An antibody aimed at this site on a DUF559 domain-containing protein from Betaproteobacteria faced an awkward chemical problem. The largely helical surface set a cluster of arginines near acidic side chains and small hydrophobic patches, and burying any of those charges meant compensating for the water it lost.

The target sequence: MQRISPQSRNFSRQLRSKMTDAESHLWRRLRGRQIDGLKFRRQHPVGKFILDFACIEVKLAIEVHGGQHGELLTSDRTRTEWLEQQGWKILRFWNNEVLQNTGDVVEQIHRTITVSLNLNTPSP

The starting antibody Fv: VH: QVQLVQSGAEVKKPGASVKVSCKASGYTFTDFMIHWVRQAPGQGLEYMGWINPNNGNSNYAQKFQGRVTMTRDTSISTVYMEVRRLRSDDTAVYYCATEIDDEDVWGQGTLVTVSS VL: DIVMTQSPSSLSASVGDRVTITCRASQNILKYLHWYQHEPGKAPKLLIYAASNLYGGVTSRFSGSGSGTDFTLTISTLQPEDFATYYCLQDLEFPDTFGGGTKVDIK

Structure prediction before any mutation:
């Protein structure tokens, strides 16, 4: 078998499911279809990348970054360019933004979804 | 089945400390934050703060800064909430709670009575 | 901290009555308003999350509405088991904050 089985992958994720404080904090606001009834998923694969959080219906990716993350520049640009070519919108937040300005972060996510829903609404 | 089981009732004198335990089962303990809420007799519910069981970090509502400490022991899937320098107005039922995907789960509550 | 003003603080009602409880936030909390039922000696029980979503296993007599700063919990036909204290909770901004509660008593 060339790949880990779904069962093994699920156990691996369970054992290595390591949300940071900021990711856990934000997930509390994304879970349960709390934003316009839209489903967010954690650790969602798209191509060769894994998104911290994703809403497939509007193709919105949300990434939460720590301070040491500030210099993954080439990898981040390649990742962003590819995801945008696939139609994804990407929002990035620093850990301290999520923890200290949660309402502003959530409101920006809500506004981004509203814009995406308006742009994706079929014209009569 | 997700479950939070708390330690038993405590009677303390003013100035003492109390440490309430909350043992989690039925889910991956380190994946979800645990929150603490209390209710004094005749009063409403009061949020105290959270602990991240994965790394042990916590954040406290301002009223509790400096007097409350939350810790955890991942080997037994247990969080602890300690209140120091107890006062009579710390008499309350203390609850732990967690939110797991589609479930809202609370411990049974722990009565802490502070009397001289 | 976001202040949650809940009204009324208490009410008396008969079985079969329609009961309405309101909650106002001191600032915009979008739909991050949740309703809990609490009986002495028991853990709080989630009824409604995100303003209007019925929590799994909760009777459809309960409903919620509102967004922004003004929110309402409605019990359509009050039953004996509904005599309890009800709390709203906001969790958009840390720290979480509860309303002062509404005690629903038998008339």

Every structure and outcome here came from computation, and no affinity was measured. Numbering runs sequentially along each chain. Residues marked heavy or light belong to the antibody, and the rest to the target. Each candidate was made from, and compared with, the best design so far, called the parent.

## Candidate 1: heavy 55, light 50

Heavy asparagine 55 went to alanine, and light alanine 50 to asparagine. Heavy Asn55 had hydrogen-bonded to Asp21, while light Ala50 rested against Gln34.

The predicted verdict was a badly impaired binder, with no reliable pose. Alanine could not supply the hydrogen bond, though crowding near Gln34 may also have mattered.

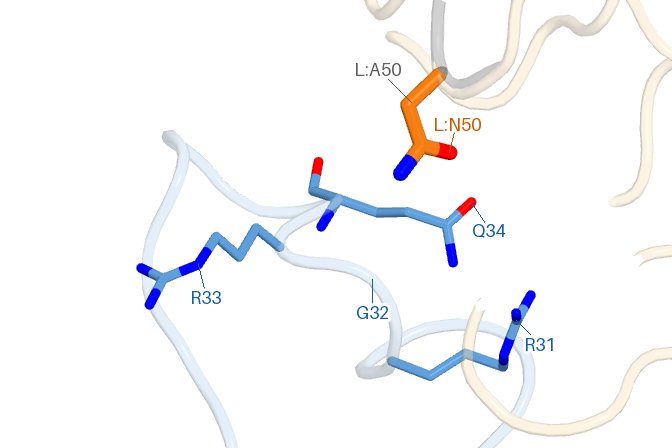
Light alanine 50 to asparagine, overlaid on the parent's pose near Arg31 and Gln34, with the old side chain gray, the new one orange and target residues blue. These views use one predicted model apiece and draw its polar contacts as dashes; the text goes by what most predictions agree on, which may be fewer bonds.

## Candidate 2: heavy 57, light 30

This candidate changed heavy asparagine 57, another hydrogen-bond partner of Asp21, to glutamate. Light leucine 30, which lay against Val106, became valine.

The variant was predicted to bind far worse, and its placement was uncertain. Glutamate probably repelled Asp21, and the shorter valine may have fallen short of Val106.

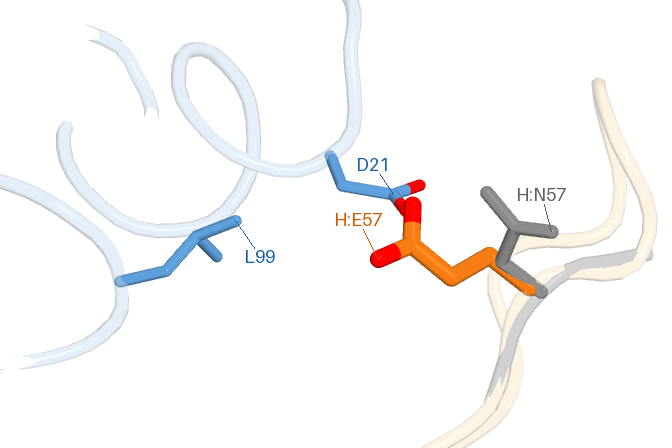
Heavy asparagine 57 to glutamate, overlaid on the parent's pose near Asp21 and Leu99.

## Candidate 3: heavy 30 and 55

Heavy threonine 30, which only grazed Lys18, went to serine, and heavy asparagine 55 gave up its Asp21-binding amide for valine.

The pair sharply weakened predicted affinity and left no convincing complex. The likelier culprit was valine, which offered nothing polar to the carboxylate.

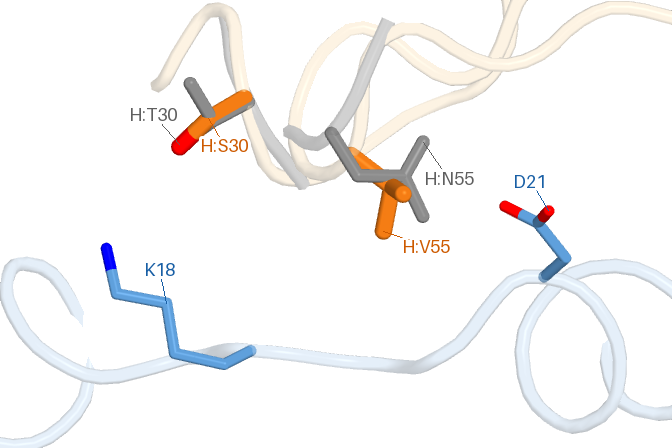
Heavy asparagine 55 to valine and threonine 30 to serine, overlaid on the parent's pose near Lys18 and Asp21.

## Candidate 4: light 91 and 96

Light aspartate 91 and light aspartate 96 both became leucine. Each had formed a salt bridge with Arg28, and light Asp91 also made a backbone hydrogen bond to Arg29.

For this variant, computed affinity declined steeply, and no dependable pose emerged. Hydrocarbon in place of both acids presumably left Arg28 poorly compensated.

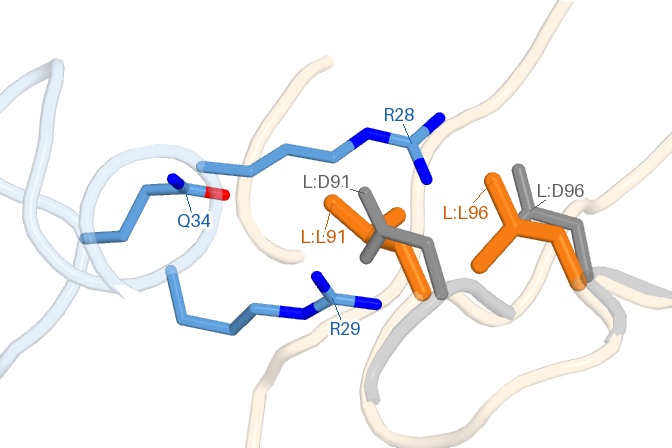
Light aspartates 91 and 96 to leucine, overlaid on the parent's pose near Arg28 and Arg29.

## Candidate 5: heavy 57, 101 and 102

The mutations were heavy asparagine 57 to arginine, heavy aspartate 101 to glutamate and heavy aspartate 102 to arginine. Heavy Asn57 had bonded to Asp21 and heavy Asp101 to Arg31 through a backbone hydrogen bond, while heavy Asp102 had no lasting contact.

Predicted affinity stood far below the parent's, without a trustworthy pose. Arginine may have been too long for the space beside Asp21, or unwelcome near the target's own arginines.

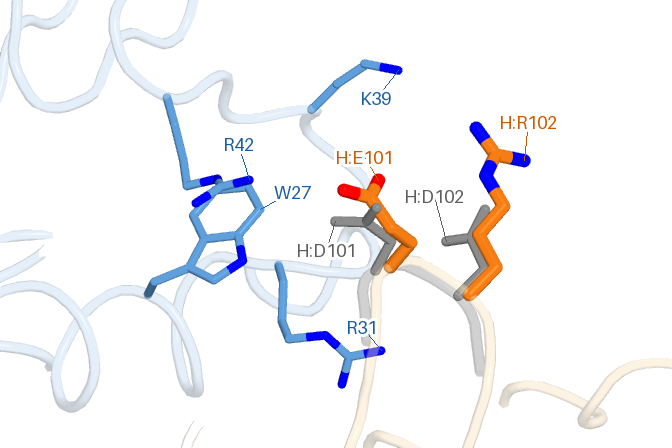
Heavy aspartate 101 to glutamate and aspartate 102 to arginine, overlaid on the parent's pose near Arg31 and Arg42.

## Candidate 6: heavy 55 and 101, light 96

Heavy asparagine 55 went to arginine, heavy aspartate 101 to glutamate and light aspartate 96 to tyrosine. The originals had engaged Asp21, Arg31 and Arg28, respectively.

Modelled binding deteriorated severely, and the complex was poorly defined. Any attraction between arginine and Asp21 was perhaps outweighed by its bulk or by the loss of an acid beside Arg28.

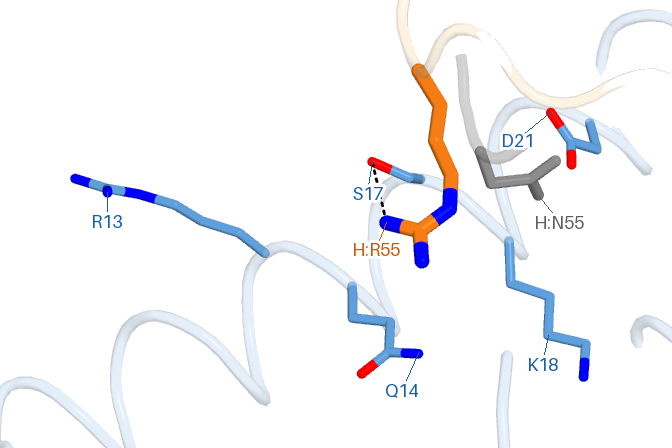
Heavy asparagine 55 to arginine, near Ser17, Lys18 and Asp21.

## Candidate 7: heavy 54 and 55

Heavy asparagine 54, which leaned on Lys18, became histidine. Heavy asparagine 55, the Asp21 partner, became threonine.

The predicted verdict was an improved binder, and it became the parent. Histidine kept the Lys18 contact, while threonine both hydrogen-bonded to Asp21 and packed against it. A compact donor plausibly suited heavy 55 better than alanine, valine or arginine had, although histidine may have shared the credit.

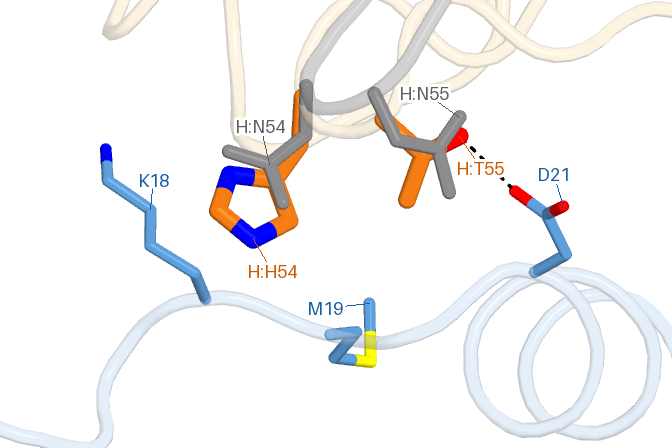
Heavy asparagine 54 to histidine and asparagine 55 to threonine, near Lys18, Met19 and Asp21.

## Candidate 8: heavy 99, light 32 and 92

Heavy glutamate 99 went to tyrosine, light tyrosine 32 to glutamate and light leucine 92 to serine. Heavy Glu99 had salt-bridged Arg28 and touched Arg31. Light Tyr32 had lain across Arg29, Gln34 and Val106, hydrogen-bonding to His110 and the Arg29 backbone, and light Leu92 had covered Gly103 and Val106.

The variant was expected to bind much worse and could not be placed reliably. Removing a charge partner and the hydrophobic cover together probably cost too much.

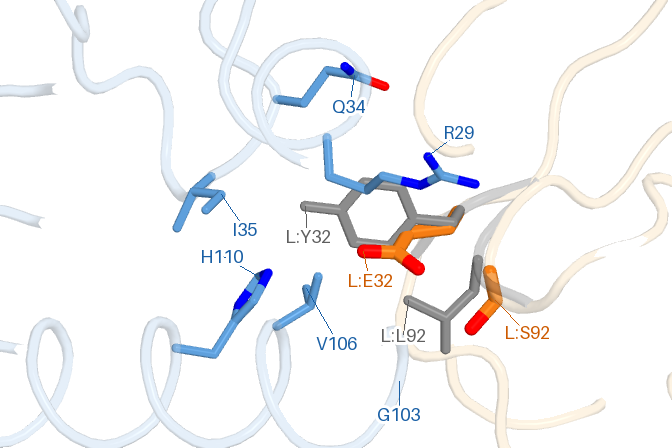
Light tyrosine 32 to glutamate and leucine 92 to serine, overlaid on the parent's pose near Arg29, Gly103 and Val106.

## Candidate 9: heavy 55, light 49

Heavy threonine 55, bonded to Asp21, became valine. Light tyrosine 49, a framework residue against Gln34, became lysine.

These mutations greatly weakened predicted affinity, leaving no credible pose. Valine has threonine's shape without its hydroxyl, which again pointed to the hydrogen bond, but lysine also brought positive charge toward a basic surface.

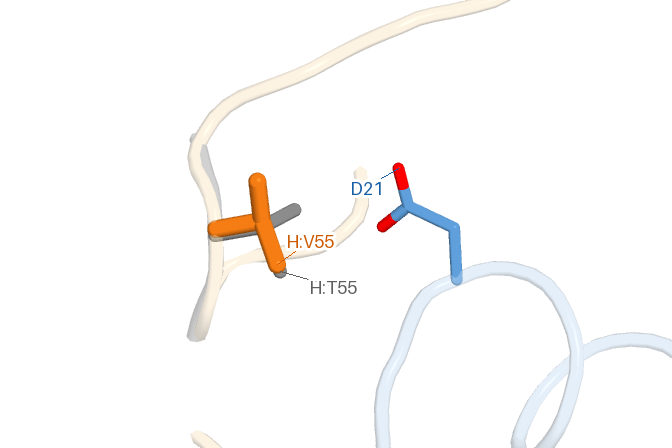
Heavy threonine 55 to valine, overlaid on the parent's pose beside Asp21.

## Candidate 10: heavy 52, 101 and 102

Heavy asparagine 52 went to leucine, heavy aspartate 101 to serine and heavy aspartate 102 to asparagine. Heavy Asn52 had hydrogen-bonded to Asp21, heavy Asp101 had made its backbone bond with Arg31, and heavy Asp102 had brushed Gly32.

Computed affinity declined sharply, with no settled binding mode. Leucine deprived Asp21 of a donor, and neutralizing the acids may have reduced attraction to the arginines.

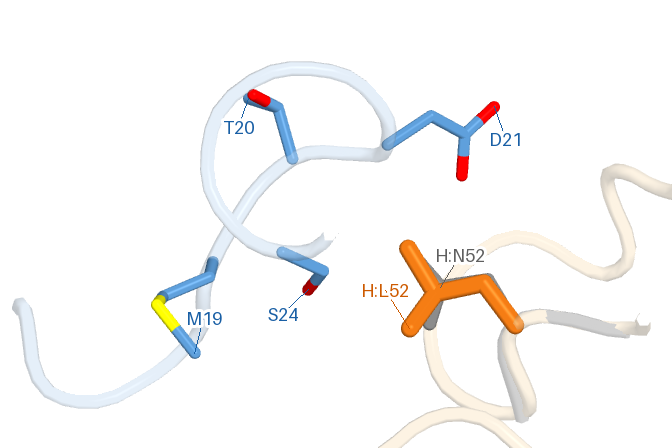
Heavy asparagine 52 to leucine, overlaid on the parent's pose near Asp21 and Ser24.

## Candidate 11: heavy 102, light 30 and 91

Heavy aspartate 102, barely in reach of Gly32, became glutamate, as did light aspartate 91, which engaged Arg28 and Arg29. Light leucine 30, against Val106 and Glu107, became valine.

Predicted affinity stood far below the parent's, and the pose was unreliable. Every charge was preserved, so shape was the likely problem: too much length at light 91, or too little at light 30.

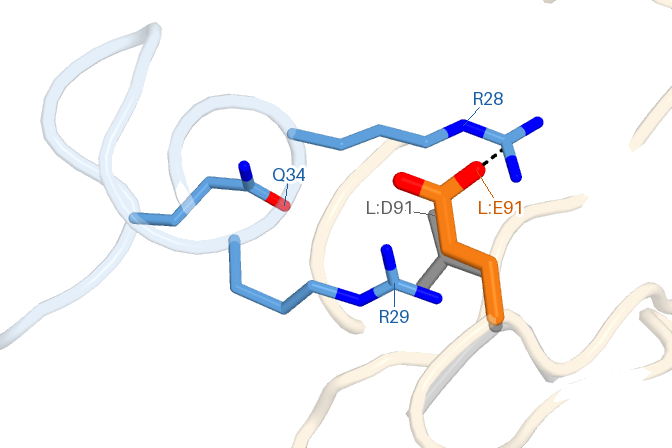
Light aspartate 91 to glutamate, near Arg28, Arg29 and Gln34.

## Candidate 12: light 53 and 91

Light asparagine 53, which had no persistent target contact, went to serine. Light aspartate 91, salt-bridged to Arg28, went to threonine.

Modelled binding improved greatly, making this the new parent. Threonine lost the salt bridge but kept the packing on Arg28 and the backbone bond to Arg29. Serine stayed clear of the target, while heavy Glu99's packing on Arg31 and light Tyr49's on Gln34 dropped away.

The contacts alone did not explain the gain. With heavy Glu99 and light Asp96 already serving Arg28, another buried acid may have cost more to desolvate than it returned.

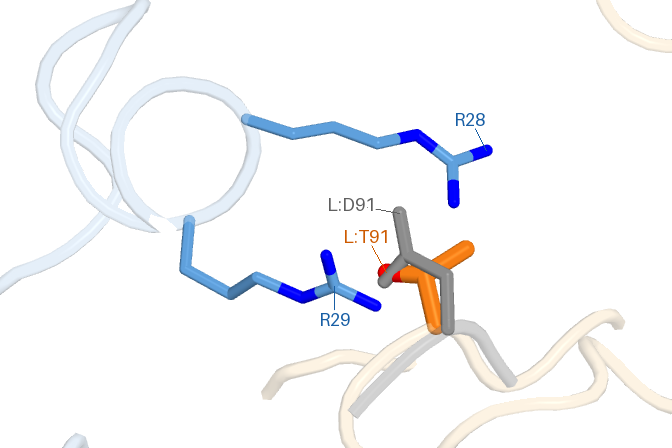
Light aspartate 91 to threonine, near Arg28 and Arg29.

## Candidate 13: light 92 and 94

Light leucine 92, over Gly103 and Val106, became methionine. Light phenylalanine 94, which skimmed His25 and Arg29, became arginine.

The predicted verdict was a heavily impaired binder. Yet methionine kept leucine's contacts, arginine packed on His25 and Leu99 and bonded to the Leu99 backbone, and light Tyr32 engaged His110. Heavy Trp50 did lose touch with Asp21. Extra positive charge near Arg29 may have hurt, but the contacts gave no clear answer.

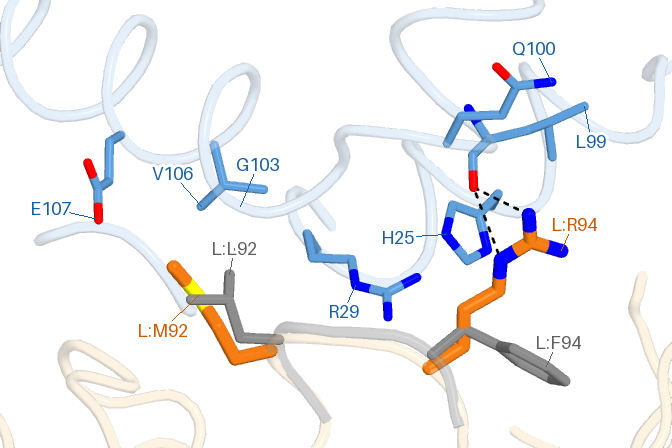
Light leucine 92 to methionine and phenylalanine 94 to arginine, near His25, Arg29, Leu99 and Val106.

## Candidate 14: heavy 32 and 54, light 91

Heavy phenylalanine 32, heavy histidine 54 and light threonine 91 all went to asparagine. Heavy Phe32 had only grazed Trp27 and Arg42, heavy His54 had rested on Lys18, and light Thr91 had contacted Arg28 and Arg29.

The variant was predicted to bind better and took over as parent. Each asparagine kept its predecessor's contacts, and the restored heavy Asn54 added a hydrogen bond to the Met19 backbone. Heavy Asp31 gained a backbone bond with Arg42, while heavy Glu99 lost a salt bridge to Arg31. The new hydrogen bonds may have driven the gain, though no single mutation could be credited.

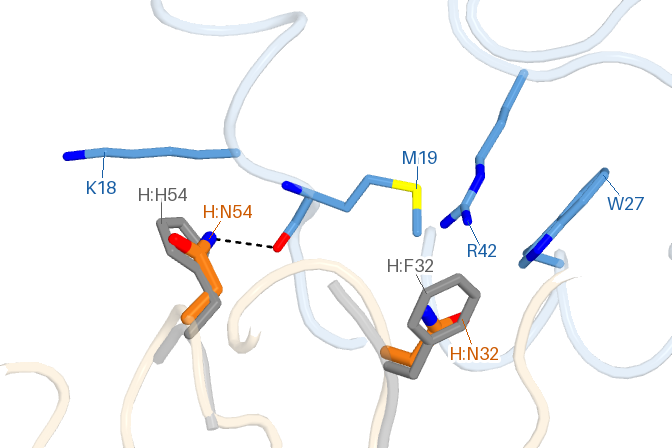
Heavy histidine 54 and phenylalanine 32 to asparagine, near Lys18, Met19, Trp27 and Arg42.

## Candidate 15: light 92 and 93

Light leucine 92 became tyrosine, and light glutamate 93 became asparagine. The leucine had covered Gly103 and Val106 and made a backbone bond with Arg29, while the glutamate bonded to the Gly103 backbone.

The pair substantially weakened predicted affinity. Both new residues hydrogen-bonded to the Gly103 backbone, asparagine also reached that of Thr102, and heavy Glu99 regained its Arg31 salt bridge. However, light 92 lost Arg29 and Val106, and light Leu30 also left Val106. Polar gains apparently could not replace that hydrophobic packing.

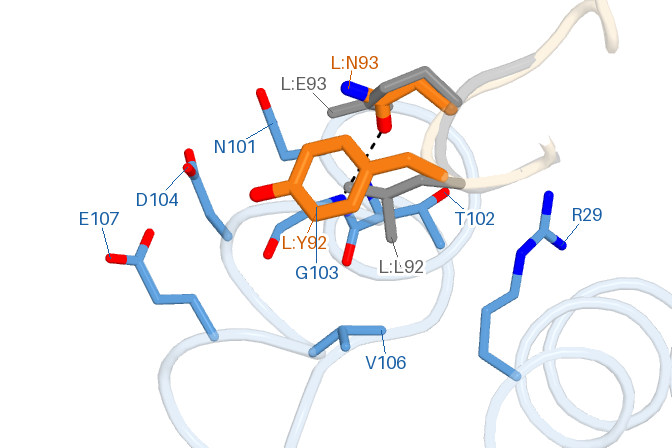
Light leucine 92 to tyrosine and glutamate 93 to asparagine, near Arg29, Thr102, Gly103 and Val106.

## What the target wants

The best design was candidate 14, with a confidently modelled interface and predicted binding far better than the start's. It carried heavy phenylalanine 32 to asparagine, heavy asparagine 55 to threonine, light asparagine 53 to serine and light aspartate 91 to asparagine.

Its sequence: VH: QVQLVQSGAEVKKPGASVKVSCKASGYTFTDNMIHWVRQAPGQGLEYMGWINPNTGNSNYAQKFQGRVTMTRDTSISTVYMEVRRLRSDDTAVYYCATEIDDEDVWGQGTLVTVSS VL: DIVMTQSPSSLSASVGDRVTITCRASQNILKYLHWYQHEPGKAPKLLIYAASSLYGGVTSRFSGSGSGTDFTLTISTLQPEDFATYYCLQNLEFPDTFGGGTKVDIK

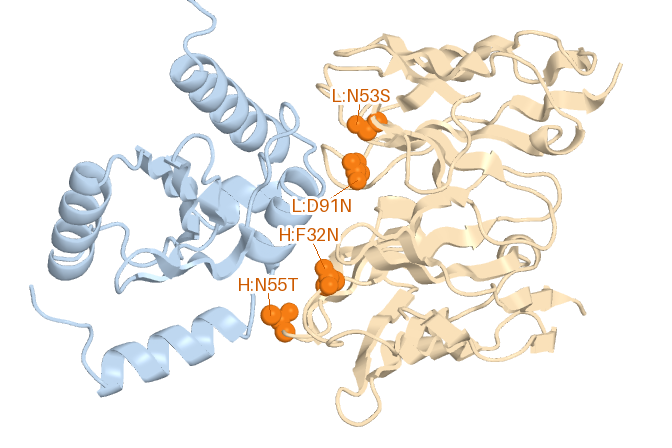
The whole final complex, with the target pale blue, the antibody pale orange and side chains that differ from the start as orange spheres.

Mutations always came in groups, so these lessons are inferences. Around Asp21, the predictions favored compact, neutral hydrogen-bond donors: heavy Asn52, Thr55 and Asn57, with heavy Met33 and Trp50 packing alongside. At Arg28, they favored keeping the acids heavy Glu99 and light Asp96, with a small, neutral polar residue at light 91. Over Val106, they favored the hydrophobic cover of light Leu30, Tyr32 and Leu92.

They disfavored nonpolar or charged replacements around Asp21, leucine or glutamate at light 91, added positive charge near the target's arginines, and trading the packing on Val106 for extra hydrogen bonds.